Scientist: The target is a DUF3892 domain-containing protein from Eubacteriales: MVLNMKITAVKKDSNGTITEYKLDNGTVINQEQAIQMAENHQLEGCNVGTARNGKKYIRSNADGDESNNLDQLPTF

The starting nanobody, numbered sequentially along its chain, is: QVQLVETGGGLVQAGGSLRLSCAASGRTSSDYTMAWFRQAPGTEREFVALIMEKGGTIYADSVKGRFVISRDNDKNMAYLQMNSLKSEDTAIYYCGAALDFSRVDFTRRDAYDYWGQGTQVTVSS

Predicted complex (target, then binder):
Amino acid sequence: MVLNMKITAVKKDSNGTITEYKLDNGTVINQEQAIQMAENHQLEGCNVGTARNGKKYIRSNADGDESNNLDQLPTF
Amino acid sequence: QVQLVETGGGLVQAGGSLRLSCAASGRTSSDYTMAWFRQAPGTEREFVALIMEKGGTIYADSVKGRFVISRDNDKNMAYLQMNSLKSEDTAIYYCGAALDFSRVDFTRRDAYDYWGQGTQVTVSS
Repeated sequence: MVLNMKITAVKKDSNGTITEYKLDNGTVINQEQAIQMAENHQLEGCNVGTARNGKKYIRSNADGDESNNLDQLPTF
Repeated sequence: QVQLVETGGGLVQAGGSLRLSCAASGRTSSDYTMAWFRQAPGTEREFVALIMEKGGTIYADSVKGRFVISRDNDKNMAYLQMNSLKSEDTAIYYCGAALDFSRVDFTRRDAYDYWGQGTQVTVSS
């Protein structure tokens, strides 16, 4: 069994910034936990980017599947 | 109605390795998150590592790269492989189980419904 988790919903702050992620088993994780899981290849459809200031962030994989975009997921 | 028993603690020299086991009983399903926490004298119980029922893992920064959590769902067991041990790893290690996946922060001790009695790990210099 492949043990990749999927992000199914996001929570955003008042600026529209994602602060939490809901996984397909219902577990809710924060940004730092999501980065750790993505770096360990545990999150389907996502990878880790690094901003110019060195901060890591979660992003959707670039291969054109807009249904996997984090911005298009339901909010909770 | 879940009982947790930790084993595998002991005395080990710095740089050494130790493997902890946590046996869960009282349920036949494996639909819970298991975690290890630790408590050194004079401190609060702190998060070490967790493993979700489907195998997702999260580690505390202080142990990342040195400790590996795993589980065997058929046996209702969780394991903590501890490598490159340091004196600051000396603590009582507790196994916890959380049955409610809707909780927000599983690195907090109050997310866990059941706890074992703990096993002592002592790292000598």

Colleague: Nothing here is measured; all structures and effects on binding are a model's predictions.

Scientist: Does Val104Tyr, in the binder's CDR3 loop, impair binding?

Colleague: No, it improves predicted binding, and this mutant becomes the parent sequence. Valine rests against the target's Val28. Tyrosine keeps that contact and also reaches the target's Glu20, lying against it and forming a hydrogen bond. Elsewhere, binder Glu53 settles against target Asn25, while binder Asp105 loses its hydrogen bond to target Gln33. A more polar residue may suit this spot beside an acid.

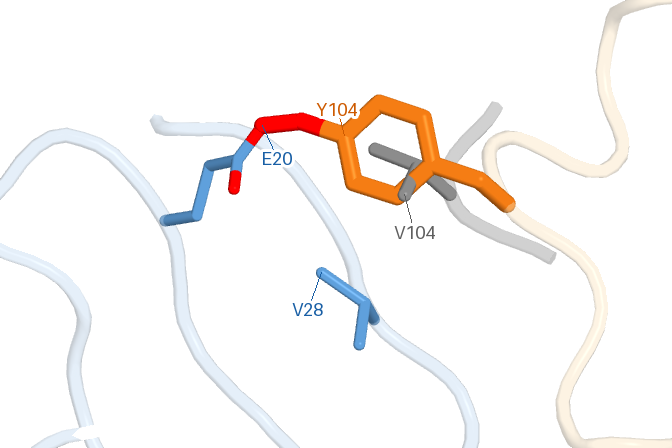
Val104Tyr, with the old side chain in gray, the new one in orange, and target Glu20 and Val28 in blue. Throughout, dashed lines are the polar contacts of just the one model drawn; a bond that most other predictions lack is treated as absent in the text.

Scientist: Evaluate Ile58Gln, in CDR2: better binder, worse binder, or equivalent?

Colleague: A far worse binder, by prediction. Isoleucine lies against the target's Gln33 and Met37, whereas the glutamine mutant cannot be placed reliably on the target. That helical surface probably needs a hydrophobic partner, since burying an amide is costly unless its hydrogen bonds are satisfied. Ile58 stays.

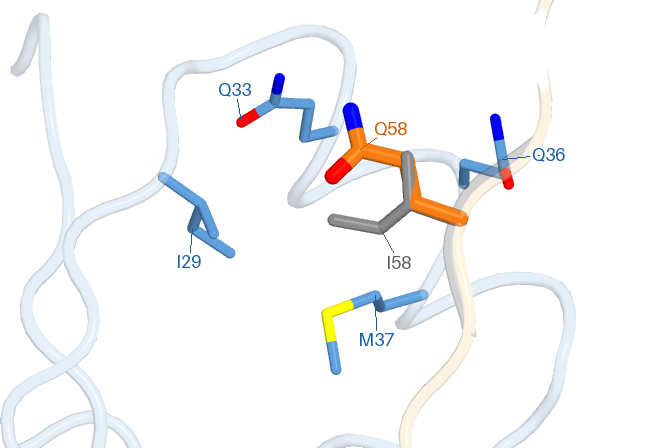
Ile58Gln laid onto the parent sequence's pose, with target Ile29, Gln33, Gln36 and Met37.

Scientist: Tyr59His+Phe101Leu: keep or toss, binding-wise?

Colleague: Toss; predicted binding worsens greatly. In CDR2, Tyr59 touches the target's Gln36 and makes a backbone hydrogen bond to it, while Phe101 in CDR3 leans on the target's Asn25. The mutant has no dependable bound arrangement. Both new side chains are smaller and may cover the target less well, but neither can be blamed individually.

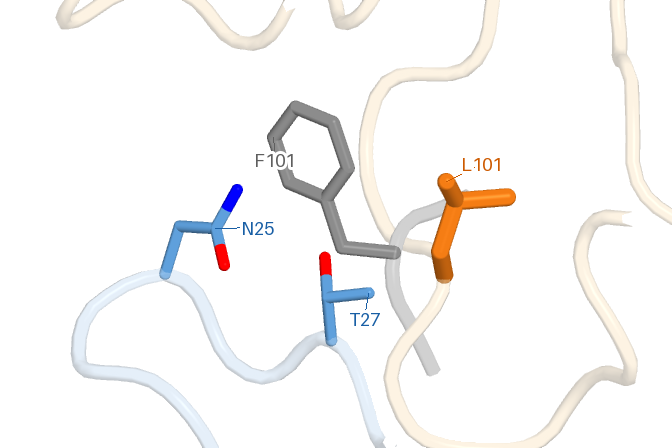
Phe101Leu, with target Asn25 and Thr27.

Scientist: Would Tyr104Asn be a step backward for this binder?

Colleague: No, the prediction is more like standing still, so Tyr104 remains. Asparagine gives up the contacts with target Glu20 and only grazes Val28. The contacts don't explain why this costs so little, but it suggests that tyrosine's ring and hydrogen bond are dispensable if another neutral polar residue takes its place.

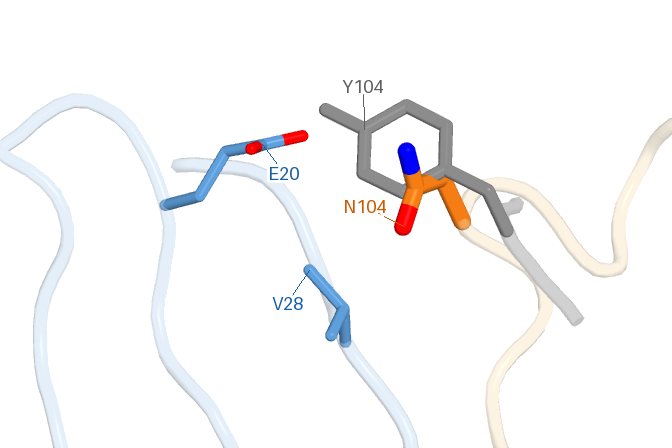
Tyr104Asn, with target Glu20 and Val28.

Scientist: Does Gly56Ser, in CDR2, impair binding?

Colleague: Yes, modelled binding is impaired, and the mutation is dropped. Glycine just brushes the target's Met37 and Gln42, and with serine the binder's placement becomes uncertain. A hydroxyl may be unwelcome in this partly hydrophobic space, though there are no trustworthy new contacts to confirm that.

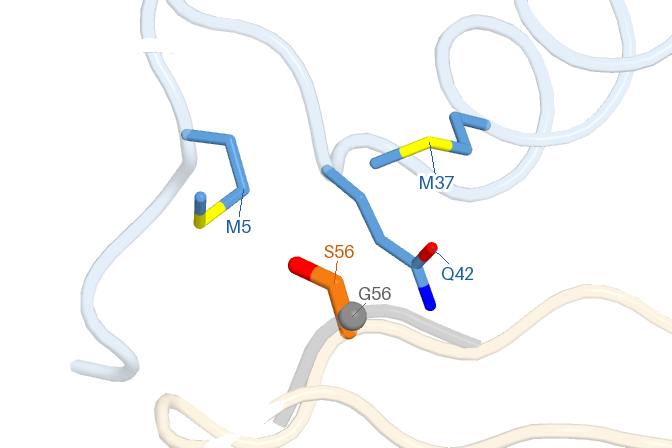
Gly56Ser, with target Met5, Met37 and Gln42.

Scientist: How about Lys54Arg+Gly56Ala, both in CDR2: better, worse, or equivalent?

Colleague: A better binder is predicted, and both mutations enter the parent sequence. Lysine lies along the target's Met5 and forms a salt bridge with Asp24. Arginine preserves both and extends to Leu3. Alanine turns glycine's glancing contacts into real packing against the target's Met5 and Gln42. A longer cation and an added methyl plausibly fill the interface better, although this pair alone cannot apportion the gain.

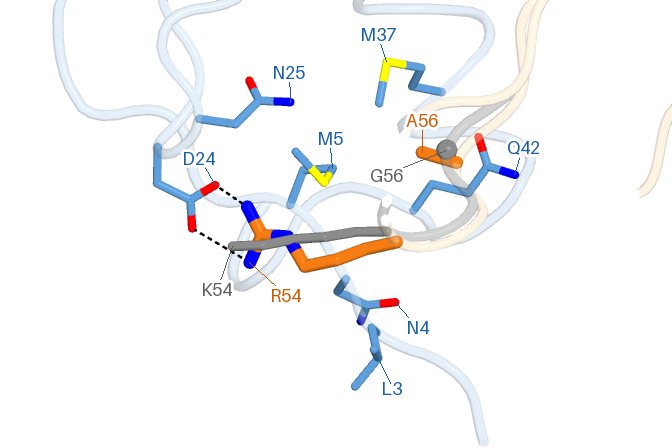
Lys54Arg+Gly56Ala, with target residues including Leu3, Met5, Asp24 and Gln42.

Scientist: Keep or toss Thr57Ile, next along the loop?

Colleague: Toss; computed binding worsens. Threonine holds the target's Gln42 through both backbone and side-chain hydrogen bonds. Isoleucine has no hydroxyl and retains only the backbone bond, and binder Met52 also loses contact with target Met37. The hydroxyl seems more useful beside this amide than extra hydrophobic bulk.

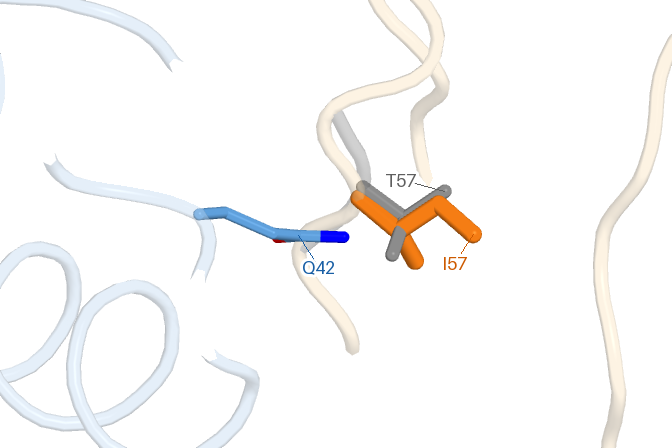
Thr57Ile, with target Gln42.

Scientist: Would Phe106Ile, in CDR3, be a step backward?

Colleague: No, a predicted step forward, and it joins the parent sequence. Phenylalanine sits against the target's Thr27, while isoleucine makes no lasting target contact in this model. Binder Tyr104 also stops packing against target Glu20, but binder Thr107 gains a hydrogen bond to target Gln33. The benefit may be indirect, with a smaller side chain letting the neighbouring loop settle differently.

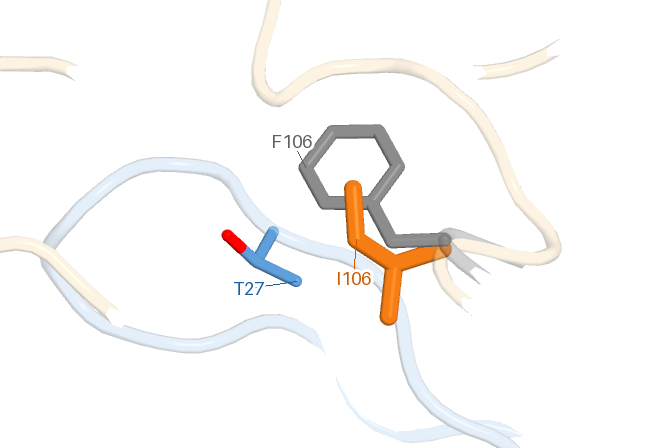
Phe106Ile, with target Thr27.

Scientist: Does Glu53Ser, in CDR2, impair binding?

Colleague: No; predicted binding is left about intact, and without a gain Glu53 stays. Glutamate touches and hydrogen-bonds to the target's Asn25, and the shorter serine loses that hold. Changes in CDR3 may compensate: Phe101 gains a backbone hydrogen bond with target Val28, though it leaves Gly26, and binder Asp105 bonds to target Asn30, though it also nears the like-charged Glu20.

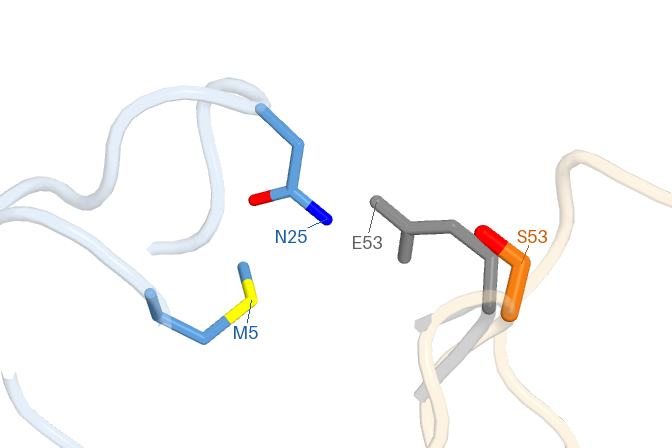
Glu53Ser, with target Met5 and Asn25.

Scientist: Evaluate Phe101Tyr: better, worse, or equivalent?

Colleague: About equivalent in the prediction, so Phe101 is retained. Phenylalanine covers the target's Asn25 and Gly26 and shares a backbone hydrogen bond with Thr27. Tyrosine lies against all three, without that bond. Either ring appears able to cover this stretch, and the hydroxyl brings no evident advantage.

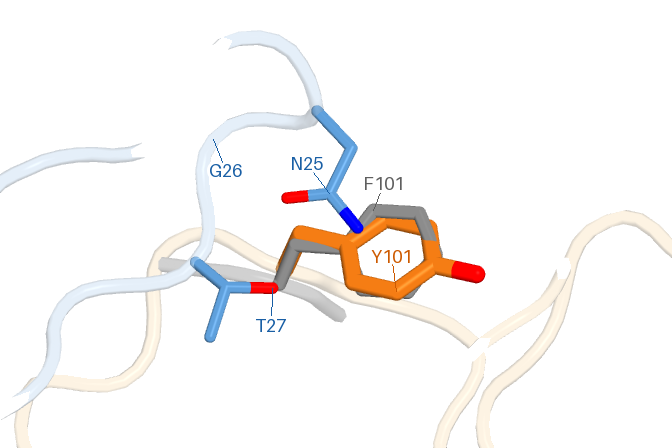
Phe101Tyr, with target Asn25, Gly26 and Thr27.

Scientist: Tyr59Phe: keep or toss?

Colleague: Either. Modelled binding is essentially unaffected, and the parent sequence keeps tyrosine. Both residues make the same backbone hydrogen bond to the target's Gln36. That bond doesn't involve the ring's hydroxyl, which is probably why removing it matters so little.

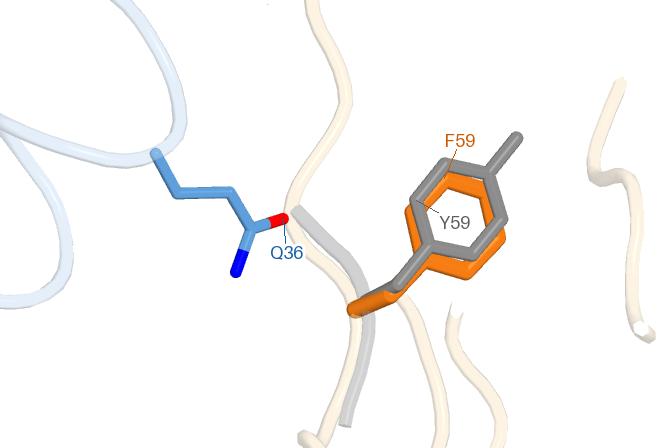
Tyr59Phe, with target Gln36.

Scientist: Would Glu53Pro+Gly55Lys set this binder back?

Colleague: Yes, predicted binding worsens, so neither is adopted. Proline loses glutamate's contacts with target Asn25, and lysine finds no stable partner where glycine skimmed target Gln42. Binder Arg54 does gain a hydrogen bond to the backbone of target Asn4. Since serine at 53 also loses Asn25 and is tolerated, the trouble may be loop shape, from adding a rigid proline, removing a flexible glycine, or both.

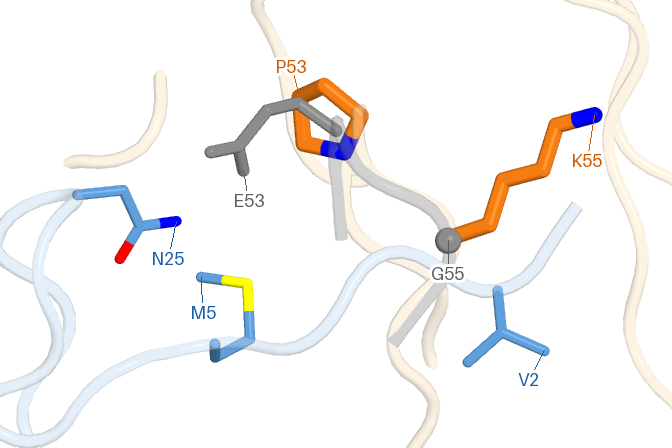
Glu53Pro+Gly55Lys, with target Val2, Met5 and Asn25.

Scientist: Does Arg54Lys+Ile58Glu impair binding?

Colleague: Yes, severely, according to the prediction, and the pair is discarded. In the parent sequence, Arg54 engages the target's Leu3, Met5 and Asp24, and Ile58 covers its Gln33 and Met37. No credible complex emerges for the mutant. A charge against Met37 is a likely cause, given the glutamine result at 58, but the two mutations aren't separated here.

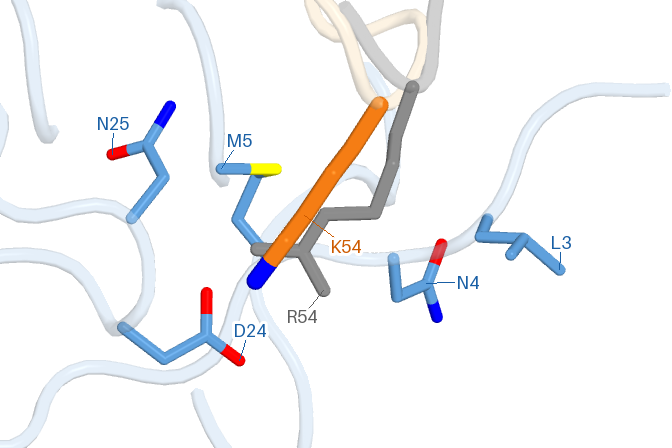
Arg54Lys laid onto the parent sequence's pose, with target residues including Leu3, Met5 and Asp24.

Scientist: Then evaluate Arg54Lys alone: better, worse, or equivalent?

Colleague: A worse binder, as modelled, so Arg54 stays. Lysine touches the target's Leu3 but loses Met5 and the Asp24 salt bridge. It made both contacts in an earlier parent sequence, so it can reach them, but arginine's broad guanidinium group may hold them more readily in this setting. The drop is smaller than with the pair, suggesting that Ile58Glu does harm of its own.

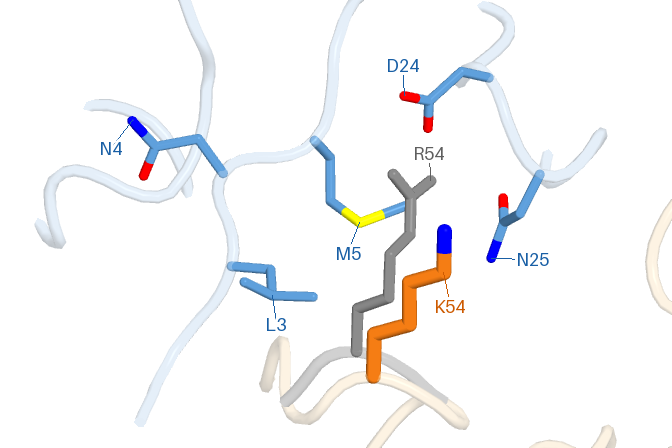
Arg54Lys, with target Leu3, Asn4, Met5, Asp24 and Asn25.

Scientist: Gly55Asn+Ala56Val: keep or toss, binding-wise?

Colleague: Toss; binding is expected to be far worse. Like glycine, asparagine only skims target Gln42, now also brushing Met1 and Val2. Valine keeps alanine's contact with target Met5 and adds Met37. Around them, binder Met52 shifts from target Met37 to Met5, and binder Arg54 bonds to target Asn4's backbone. Binder Glu53 loses its hydrogen bond to target Asn25 and approaches the negative Asp24, while binder Thr57 loses its backbone bond to target Gln42. Added bulk at either position may push CDR2 out of alignment.

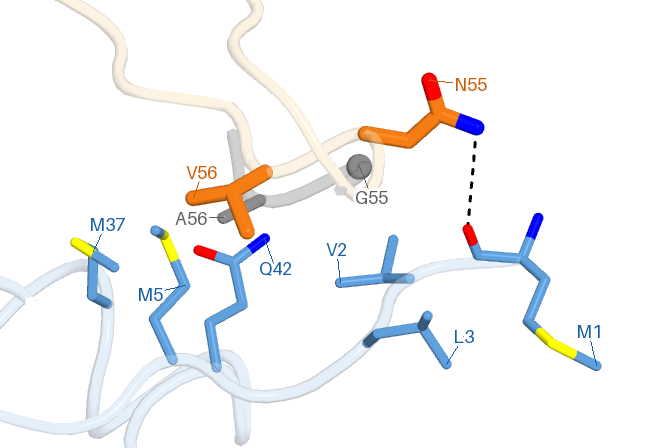
Gly55Asn+Ala56Val, with target residues including Met1, Val2, Met5, Met37 and Gln42.

Scientist: Would Leu99Thr+Thr107Asp, both in CDR3, be a step backward?

Colleague: No, a step forward in predicted binding, and both pass into the parent sequence. Neither residue at 99 touches the target consistently. Aspartate at 107 keeps threonine's hydrogen bond to target Gln33 without the packing, and binder Asp105 loses a bond to Gln33 that it had regained. A carboxylate may be a better acceptor for that amide, but the contacts don't explain the gain or show which mutation supplies it.

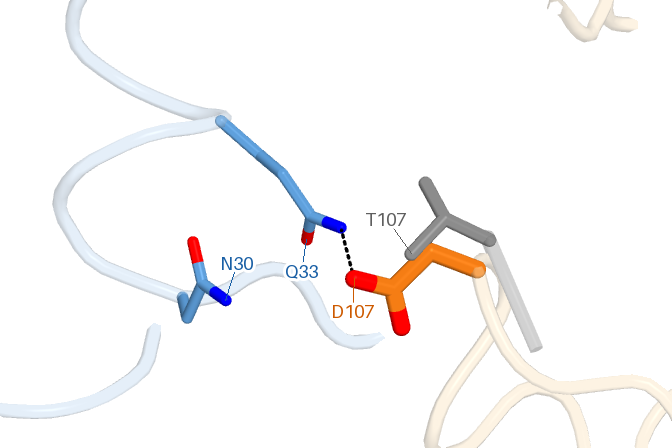
Thr107Asp, with target Asn30 and Gln33.

Scientist: Does Tyr104Glu impair binding?

Colleague: Yes, computed binding suffers, and tyrosine stays. Both residues contact the target's Val28. Glutamate adds a salt bridge to its Lys11 but also sits near its Glu20, and binder Ala56 loses contact with target Gln42. Because neutral asparagine is tolerated at 104, repulsion between the acids is a likelier cause than loss of the ring.

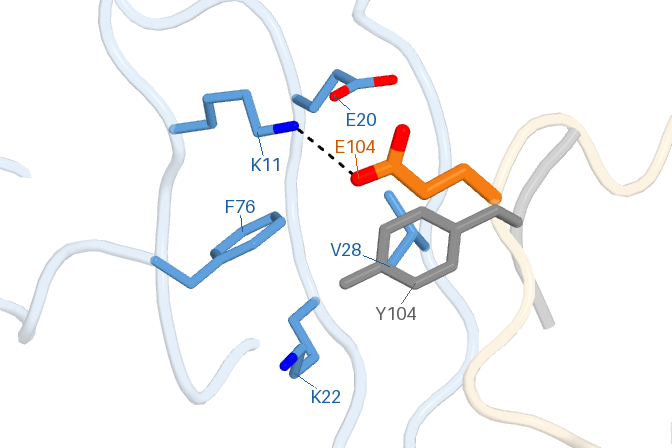
Tyr104Glu, with target residues including Lys11, Glu20 and Val28.

Scientist: Evaluate Ile106Trp: better binder, worse binder, or equivalent?

Colleague: A much worse binder is predicted, so isoleucine remains. In the current parent sequence, Ile106 does rest on target Thr27. Tryptophan keeps that contact and adds a hydrogen bond to the backbone of target Val28, but binder Asp107 loses its bond to target Gln33. Together with the phenylalanine result, this suggests that a large ring at 106 keeps its neighbour from reaching Gln33.

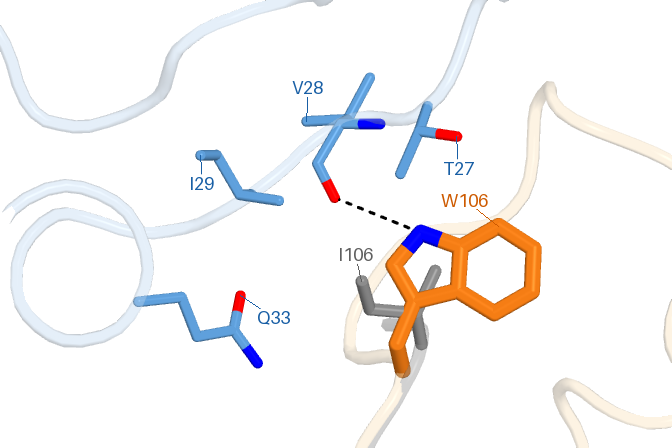
Ile106Trp, with target Thr27, Val28, Ile29 and Gln33.

Scientist: Which design comes out best overall?

Colleague: The one carrying Lys54Arg+Gly56Ala+Leu99Thr+Val104Tyr+Phe106Ile+Thr107Asp. It is predicted to bind far better than the starting nanobody, with a confidently modelled interface. Its sequence is: QVQLVETGGGLVQAGGSLRLSCAASGRTSSDYTMAWFRQAPGTEREFVALIMERGATIYADSVKGRFVISRDNDKNMAYLQMNSLKSEDTAIYYCGAATDFSRYDIDRRDAYDYWGQGTQVTVSS

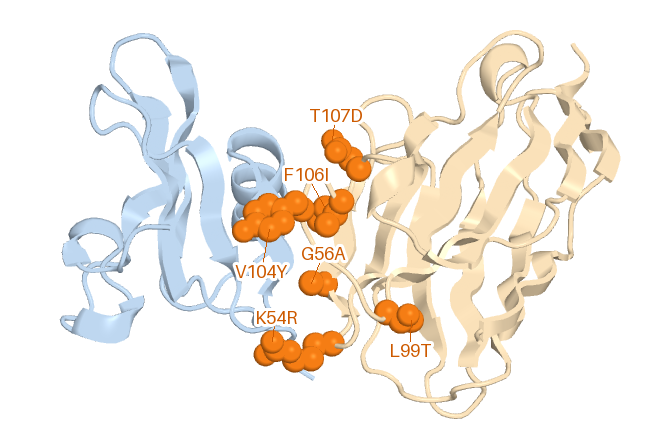
The whole final complex, with the target in pale blue, the binder in pale orange and side chains that differ from the start as orange spheres.

Scientist: What does this target want from a binder?

Colleague: The predictions favor a closely fitted CDR2 that combines hydrophobic packing with hydrogen bonds. Ile58 covers target Gln33 and Met37, while Met52, never varied here, meets target Leu23 and Met37. Arginine is preferred at 54, against target Met5 and Asp24, and threonine at 57, bonded to target Gln42. Small residues fit between them, glycine at 55 and alanine at 56. Position 59 holds target Gln36 through a backbone bond and accepts tyrosine or phenylalanine.

In CDR3, they favor a neutral polar residue at 104 near target Val28, a modest aliphatic side chain at 106 against target Thr27, and a hydrogen-bond partner for target Gln33 at 107. Either phenylalanine or tyrosine serves at 101.

They disfavor polar or charged residues at 58, serine at 56, isoleucine at 57, an acid at 104 and large rings at 106. On the evidence of paired mutations only, they also discourage stiffening or crowding the turn from 53 to 56, and shrinking 59 and 101 together.